Q: The target is Glutaredoxin-C4 from Octopus: MGNIEELVLSKINSKKVVIFSKSFCPFCSKAKQAFKDHIGSIITPDDYEVMELEDHPDAEKILDYLLDFTGSRTVPRVFINGVCIGGGDETVRLNCAGDLRRQLEM

The starting nanobody, numbered sequentially along its chain, is: QVQLQESGGGLVQAGGSLRLSCAASGRYLQHLTMGWFRQAPGKEREFVATVSLSFGTIVYADFVKGRFTLSRDNAKNMVYLQMNSLKPEDTAVYYCGARYVLRPGTSAEQYRYWGQGTQVTVSS

Modelled complex:
Amino acid sequence: MGNIEELVLSKINSKKVVIFSKSFCPFCSKAKQAFKDHIGSIITPDDYEVMELEDHPDAEKILDYLLDFTGSRTVPRVFINGVCIGGGDETVRLNCAGDLRRQLEM
Amino acid sequence: QVQLQESGGGLVQAGGSLRLSCAASGRYLQHLTMGWFRQAPGKEREFVATVSLSFGTIVYADFVKGRFTLSRDNAKNMVYLQMNSLKPEDTAVYYCGARYVLRPGTSAEQYRYWGQGTQVTVSS
């Protein structure tokens, strides 16, 4: 297993919610806010992690693997229980429909 | 990091059936796409069928035409190839292949981990 595969796979399995993000991206901010609505009720702060990529030395390699792994290299890349749910638009849509809460409770 | 072990090959008459099994061991197995390729003497390794273990998405080669069925048992990290209506041209070494991606691929070079293969021989 390559170093990038190990980094990504270990990260998405380390927390209930993992977001690959760039800190100034508006879509990333929307996805983060959707999960913040559930912290303190369904999940705890320890269930939630953001990996900010803009200063990461391997950012482009990580995004290349995420493209291969999930079908998209855009941020945010959002994972719940190790499963990619999509990006910012998908996250907000799922939250509005109540589906995000259901996935977080699993 | 992933190890694959095939079983279930053998000799069968044309029109017969075999069930191949592939057991996966290692880490993060739920994130694998895995399945079957085959190689006849003097030919390249040919796509047969693969499945995403997370999503259950299956892709079959055109020549399968419903004769082969891929299934999975995620609790055991097993993938099965049920081969029915076997023909002499199905004779090959069948290899289990895997890679950490969520989308099934149809090209052998997309796969990183391989078993040692199991021989399937279909007599006329």
């Amino acid at each position: 297993m390559g170093n990038i595969e190990e980094l990504v796979l270990s990260k998405i399995n380390s927390k209930k919610v993992v977001i690959f993000s760039k800190s100034f991206c508006p879509f990333c901010s929307k996805a983060k806010q959707a999960f913040k609505d559930h912290i303190g009720s369904i999940i705890t702060p320890d269930d939630y992690e953001v990996m900010e990529l803009e200063d990461h030395p391997d950012a482009e390699k990580i995004l290349d693997y995420l493209l291969d792994f999930t079908g998209s290299r855009t941020v945010p890349r959002v994972f719940i229980n190790g499963v990619c749910i999509g990006g910012g638009d998908e996250t907000v849509r799922l939250n509005c429909a109540g589906d995000l809460r259901r996935q977080l409770e699993m | 990091q992933v190890q694959l072990q095939e079983s279930g090959g053998g000799l069968v008459q044309a029109g017969g059936s075999l069930r191949l099994s592939c057991a996966a061991s290692g880490r993060y197995l739920q994130h694998l796409t895995m399945g079957w390729f085959r190689q006849a003497p003097g030919k390249e390794r040919e796509f047969v069928a693969t499945v995403s273990l997370s999503f259950g998405t299956i892709v079959y080669a055109d020549f399968v035409k419903g004769r082969f069925t891929l299934s999975r048992d995620n609790a055991k990290n097993m993938v099965y190839l049920q081969m029915n209506s076997l023909k002499p041209e199905d004779t090959a070494v069948y290899y289990c292949g895997a890679r950490y991606v969520l989308r099934p691929g149809t090209s052998a070079e997309q796969y990183r981990y391989w078993g040692q293969g199991t021989q399937v021989t279909v007599s006329s």

A: All structures and outcomes here are predictions from a model, with no experiment behind them.

Q: The first trial combines p.Tyr100Arg and p.Val101Ile in CDR3. Tyr100 rests on the target's Met1, Glu5 and Leu9, with a backbone hydrogen bond to Tyr65, while Val101 meets Asp68 and Phe69. Does the pair favour binding?

A: It is predicted to disfavour binding, so the starting design remains the parent, the best so far. The variant has no reliable placement on the target. Arginine may suit this largely nonpolar spot poorly, but either mutation could be responsible.

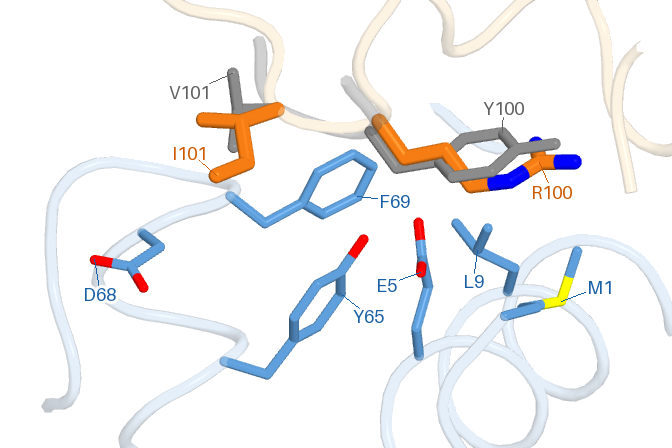
Mutations p.Tyr100Arg and p.Val101Ile near Leu9, Tyr65 and Phe69, with old side chains gray, new ones orange and target residues blue. Here and below, any dashes link polar atoms that lie close in one sampled model; the text counts only contacts that most of the models share.

Q: Should I prioritize p.Tyr28Trp with p.Phe55Trp? Tyr28 in CDR1 lies against the target's Met1, Leu9, Ser10 and Asn13, and Phe55 in CDR2 against Val83.

A: Yes, predicted binding rises, and both mutations enter the parent. Trp28 keeps those contacts and adds the target's Glu6, while Trp55 trades Val83 for a hydrogen bond to the Cys84 backbone. Tryptophan offers a broader ring and an NH donor, though the credit cannot be divided between the sites.

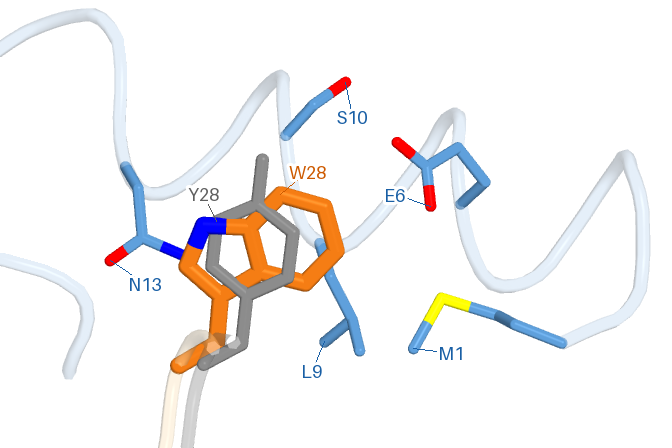
Mutation p.Tyr28Trp beside the target's Met1, Glu6, Leu9, Ser10 and Asn13.

Q: Would I regret ordering p.Tyr100His? The tyrosine currently covers the target's Met1, Glu5 and Leu9.

A: Probably; modelled binding gets worse, and Tyr100 stays. Histidine keeps only Leu9. The binder's Val101 shifts from Phe69 to Asp68, and its Trp28 gains a hydrogen bond to Glu6. The smaller, more polar ring likely covers this helical surface less well.

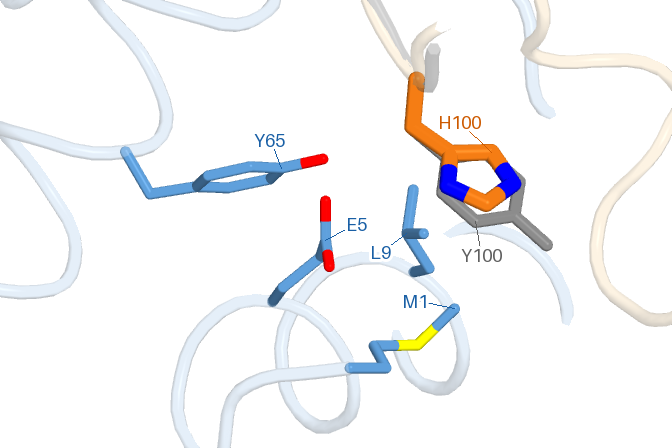
Mutation p.Tyr100His with the target's Met1, Glu5, Leu9 and Tyr65.

Q: Is p.Val101Met deleterious? The parent's valine sits against the target's Phe69.

A: No, it is predicted to be advantageous and is carried forward. Methionine only grazes the target's Asp68 and Phe69, so contacts do not explain the gain. An unbranched side chain may let the loop settle more comfortably.

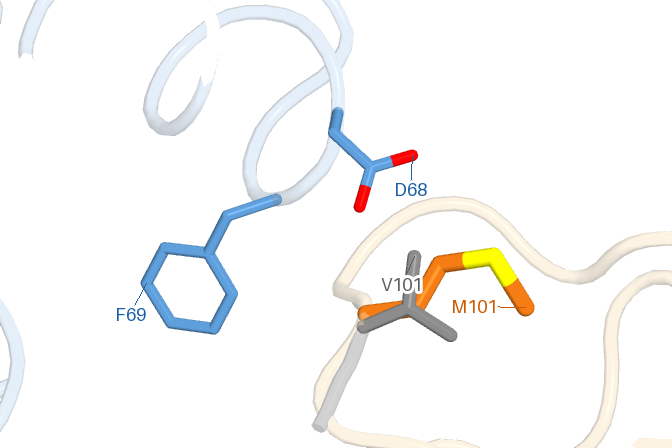
Mutation p.Val101Met next to the target's Asp68 and Phe69.

Q: How do p.Tyr100Trp and p.Arg103Gln together affect binding? Tyr100 now touches the target's Met1, Leu9 and Phe69, and Arg103 touches Gly71.

A: They strongly disfavour it in the prediction, and neither is kept. No dependable bound arrangement emerges. Tryptophan could be too bulky here, or the arginine could matter; this trial cannot tell which.

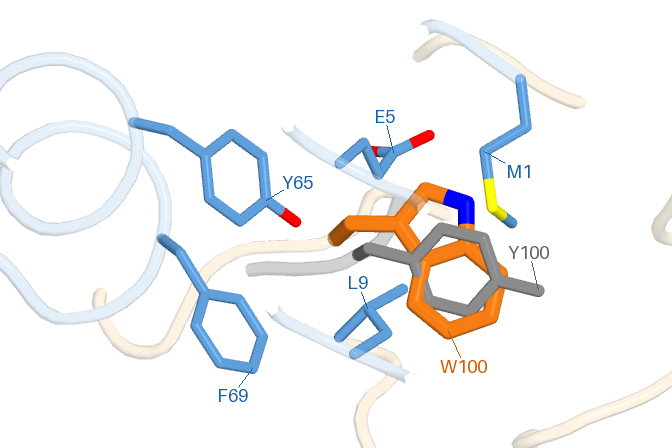
Mutation p.Tyr100Trp, laid onto the parent's pose, near the target's Leu9, Tyr65 and Phe69.

Q: Does p.Leu102Phe deserve priority? This CDR3 leucine forms a backbone-to-backbone hydrogen bond with the target's Phe69 and leans on Phe69 and Thr70.

A: Yes, binding is expected to rise, and Phe102 joins the parent. It preserves those interactions and reaches the target's strand residues Phe79, Val83 and Cys84, probably filling a hydrophobic hollow that leucine only partly occupies. The binder's His31 also gains a hydrogen bond to the Gly82 backbone and its Ser54 meets Val83, while its Gln1 leaves Met1.

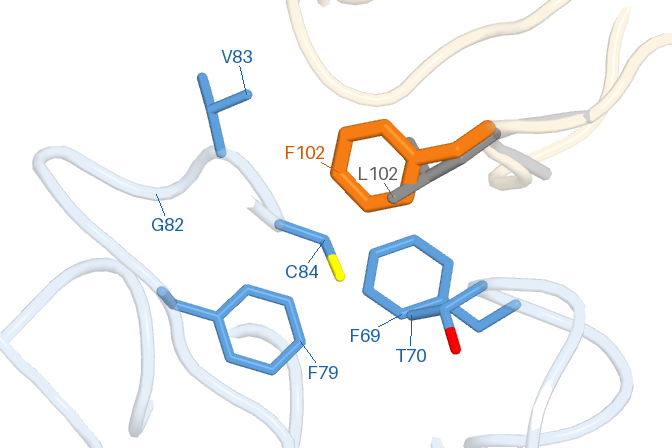
Mutation p.Leu102Phe among the target's Phe69, Thr70, Phe79, Val83 and Cys84.

Q: Is p.Trp55Tyr an order I'd regret? Trp55 lies on the target's Cys84 and hydrogen-bonds to its backbone.

A: Probably; predicted binding gets much worse, so Trp55 stays. Tyrosine still bonds to that backbone but rests on the target's Val83 instead, and the binder's Ser54 loses its contact there. The hydrogen bond alone seems insufficient, and tryptophan's shape likely matters too.

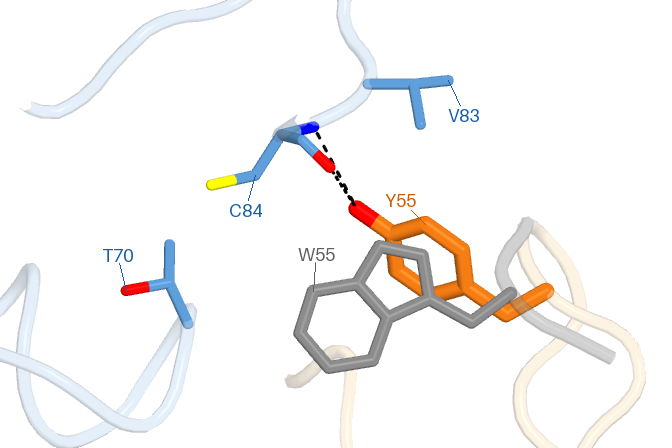
Mutation p.Trp55Tyr beside the target's Thr70, Val83 and Cys84.

Q: Is p.Met101Asn with p.Phe102Tyr harmful? Met101 brushes the target's Asp68 and Phe69, and Phe102 fills the space between Phe69, Thr70, Phe79, Val83 and Cys84.

A: Yes, the pair is predicted to be highly deleterious and is dropped. Asn101 and the binder's Arg103 gain hydrogen bonds to the target's Asp68, and Tyr102 gains one to the Gly82 backbone. However, Tyr102 loses Phe79 and the binder's Tyr100 loses Phe69. The new bonds may not repay the cost of stripping water from polar groups.

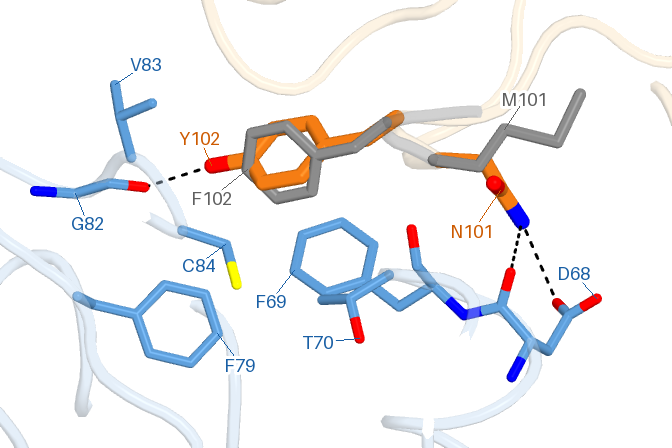
Mutations p.Met101Asn and p.Phe102Tyr with the target's Asp68, Phe69, Phe79 and Gly82.

Q: Comment on p.Arg27Asn with p.Phe102Leu. Arg27 in CDR1 forms a salt bridge with the target's Glu6, and Phe102 spans from Phe69 to the strands.

A: The combination heavily disfavours modelled binding, leaving the parent unchanged. Asn27 makes no lasting contact, and Leu102 retreats to the target's Phe69 and Thr70. Undoing the earlier gain at 102 probably contributes, so the salt bridge's own worth is uncertain.

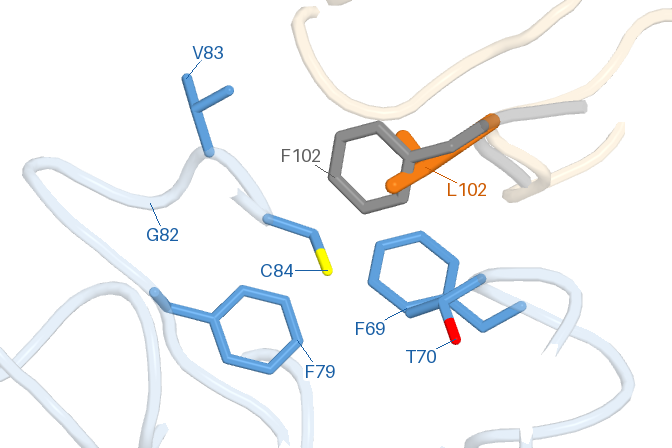
Mutation p.Phe102Leu amid the target's Phe69, Thr70, Phe79, Val83 and Cys84.

Q: Should I put p.Tyr100Asn high on my list? Tyr100 is in contact with the target's Met1, Leu9 and Phe69.

A: No, deprioritize it; predicted binding falls sharply, and the parent stands. Asparagine merely skims the target's Glu5, Leu9, Tyr65 and Phe69. A short polar amide presumably cannot replace a ring lying across hydrophobic side chains.

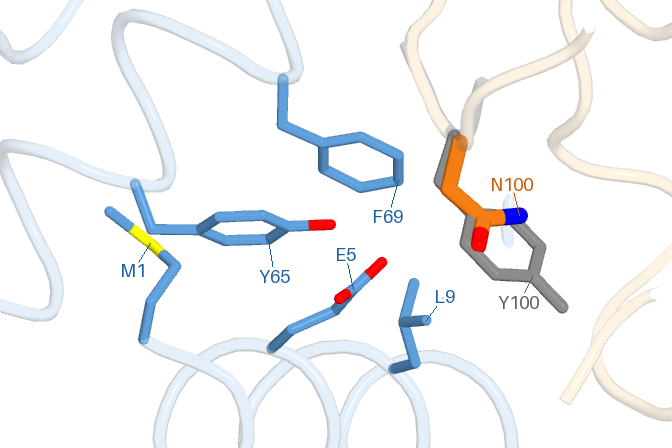
Mutation p.Tyr100Asn near the target's Glu5, Leu9, Tyr65 and Phe69.

Q: Would I regret p.Phe102Tyr alone? The phenylalanine still contacts the target's Phe69, Thr70, Phe79, Val83 and Cys84.

A: Probably; computed binding is far worse, and Phe102 is retained. Tyrosine gains hydrogen bonds to the target's backbone at Gly82 and Cys84 but loses Thr70 and Phe79. The hydroxyl likely pushes the ring out of its best seat. This mutation could by itself account for the earlier loss alongside p.Met101Asn.

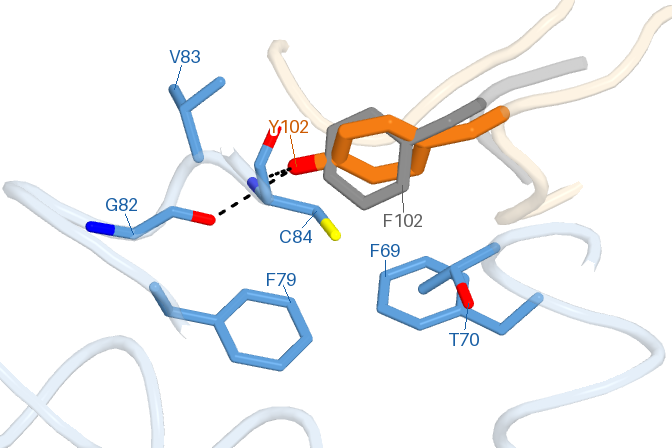
Mutation p.Phe102Tyr with the target's Thr70, Phe79, Gly82 and Cys84.

Q: Is p.His31Gly deleterious? This CDR1 histidine touches the target's Leu9, Ile12, Phe69 and Gly82, and hydrogen-bonds to Asn13 and the Gly82 backbone.

A: No, it is predicted to be highly advantageous, and the variant becomes the parent. Glycine makes only faint contact with the target's Phe69. The binder's Gln30 gains Val83, while its Phe102 loses Phe79. These contacts do not explain so large a gain; perhaps histidine crowds the interface, or glycine frees the loop to bend.

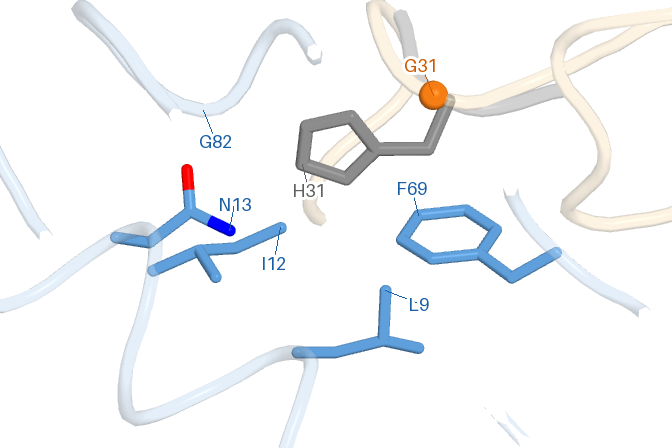
Mutation p.His31Gly facing the target's Leu9, Ile12, Asn13, Phe69 and Gly82.

Q: Does p.Tyr100Ala favour or disfavour binding? In this parent, Tyr100 rests on the target's Leu9 and Phe69.

A: It greatly disfavours predicted binding and is discarded. The variant's position on the target becomes uncertain. A methyl group probably cannot bridge those hydrophobic residues, suggesting that the ring is an anchor.

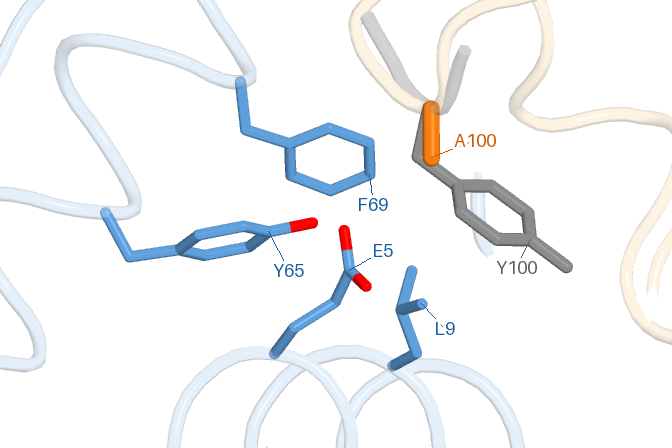
Mutation p.Tyr100Ala, overlaid on the parent's pose, by the target's Leu9 and Phe69.

Q: Should I prioritize p.Ser54Ala? This CDR2 serine sits against the target's Val83.

A: No, expected binding falls steeply, so Ser54 remains. No trustworthy complex is predicted, which the lone contact does little to explain. The serine hydroxyl may help shape the loop that presents the binder's Trp55.

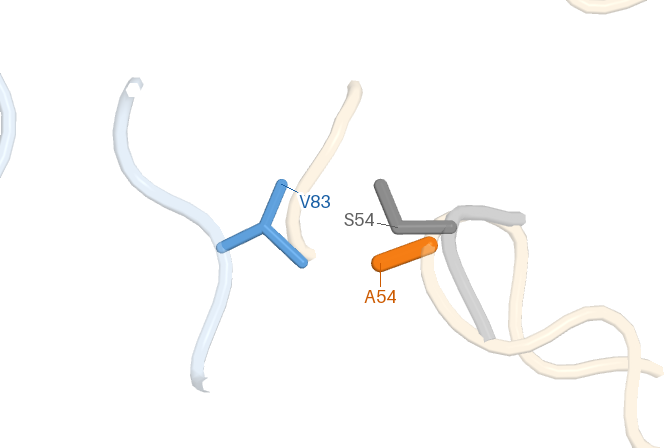
Mutation p.Ser54Ala, overlaid on the parent's pose, beside the target's Val83.

Q: Is p.Tyr100Arg on its own something I'd regret? It replaces the ring lying on the target's Leu9 and Phe69.

A: Probably; modelled binding gets much worse, and the tyrosine is kept. As in the first trial, there is no reliable placement, this time with position 101 untouched. A flexible, charged side chain seems a poor match for this nonpolar patch.

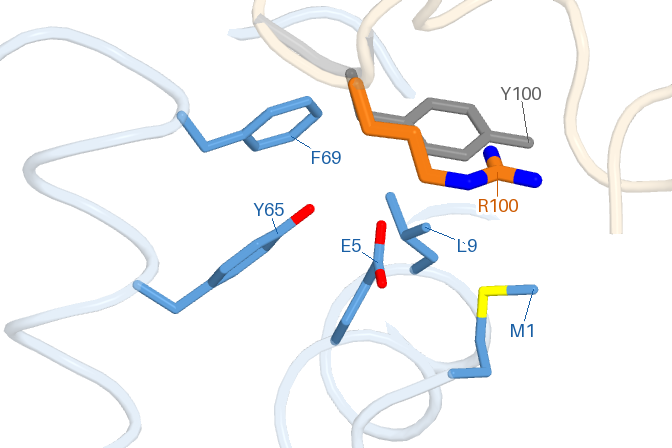
Mutation p.Tyr100Arg near the target's Glu5, Leu9, Tyr65 and Phe69.

Q: Does p.Ser54Ile harm binding? Again, the serine's contact is the target's Val83.

A: Yes, it is predicted to be severely deleterious and is not adopted. The model finds no convincing way to seat it. Since both alanine and isoleucine fare badly, the missing hydroxyl is a likelier common cause than size, although no hydrogen bond from Ser54 to the target appears.

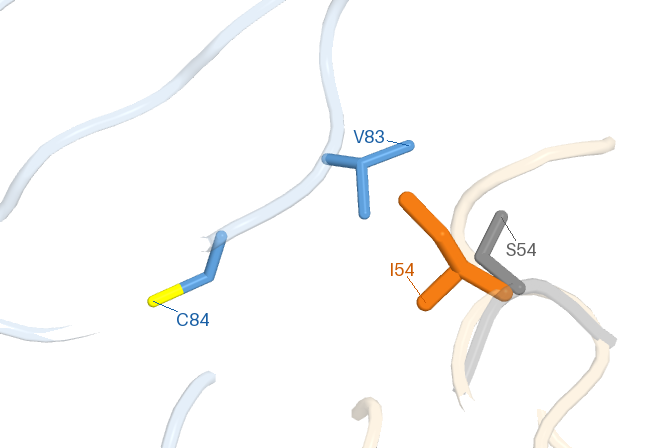
Mutation p.Ser54Ile, laid onto the parent's pose, by the target's Val83 and Cys84.

Q: Comment on p.Trp55Phe with p.Phe102Leu. Trp55 touches and hydrogen-bonds to the target's Cys84, while Phe102 contacts Phe69, Thr70, Val83 and Cys84.

A: Together they strongly disfavour predicted binding, and the parent holds. Phe55, lacking a donor, rests only on the target's Val83. Leu102 keeps just Phe69 and Thr70, and the binder's Gln30 loses Val83. A looser grip on the strand is the likely cause, though each mutation's share is unknown.

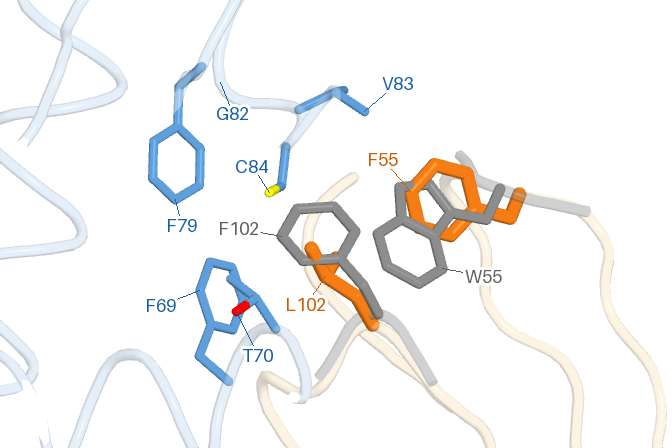
Mutations p.Trp55Phe and p.Phe102Leu around the target's Phe69, Thr70, Val83 and Cys84.

Q: Which design is best overall?

A: The one carrying p.Tyr28Trp, p.His31Gly, p.Phe55Trp, p.Val101Met and p.Leu102Phe. It has a confidently modelled interface and is predicted to bind far better than the start. Its sequence is: QVQLQESGGGLVQAGGSLRLSCAASGRWLQGLTMGWFRQAPGKEREFVATVSLSWGTIVYADFVKGRFTLSRDNAKNMVYLQMNSLKPEDTAVYYCGARYMFRPGTSAEQYRYWGQGTQVTVSS

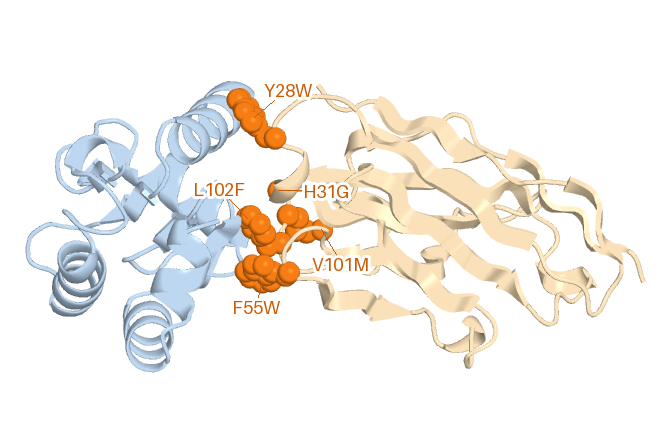
The final complex, with the target pale blue, the binder pale orange and side chains that differ from the start as orange spheres.

Q: What does this target want from a binder?

A: The predictions favour aromatic side chains fitted closely to its nonpolar patches. The binder's Tyr100 covers the target's Leu9 and Phe69. Phe102 lies among Phe69, Thr70, Val83 and Cys84, with a backbone hydrogen bond to Phe69. Trp55 both touches and bonds to Cys84, and Trp28 covers Leu9, Ser10 and Asn13, though its benefit is never isolated. The model also prefers serine at 54, glycine at 31 and methionine over valine at 101.

Around these, the binder's Arg27, Arg99 and Arg112 pair with the target's Glu6, Asp68 and Glu5, and Gln30 hydrogen-bonds to Asn13, but none is tested alone.

The predictions argue against smaller or charged replacements at 100, leucine or tyrosine at 102, tyrosine at 55, alanine or isoleucine at 54, and histidine at 31. On this surface, they appear to reward good fit more than extra hydrogen bonds.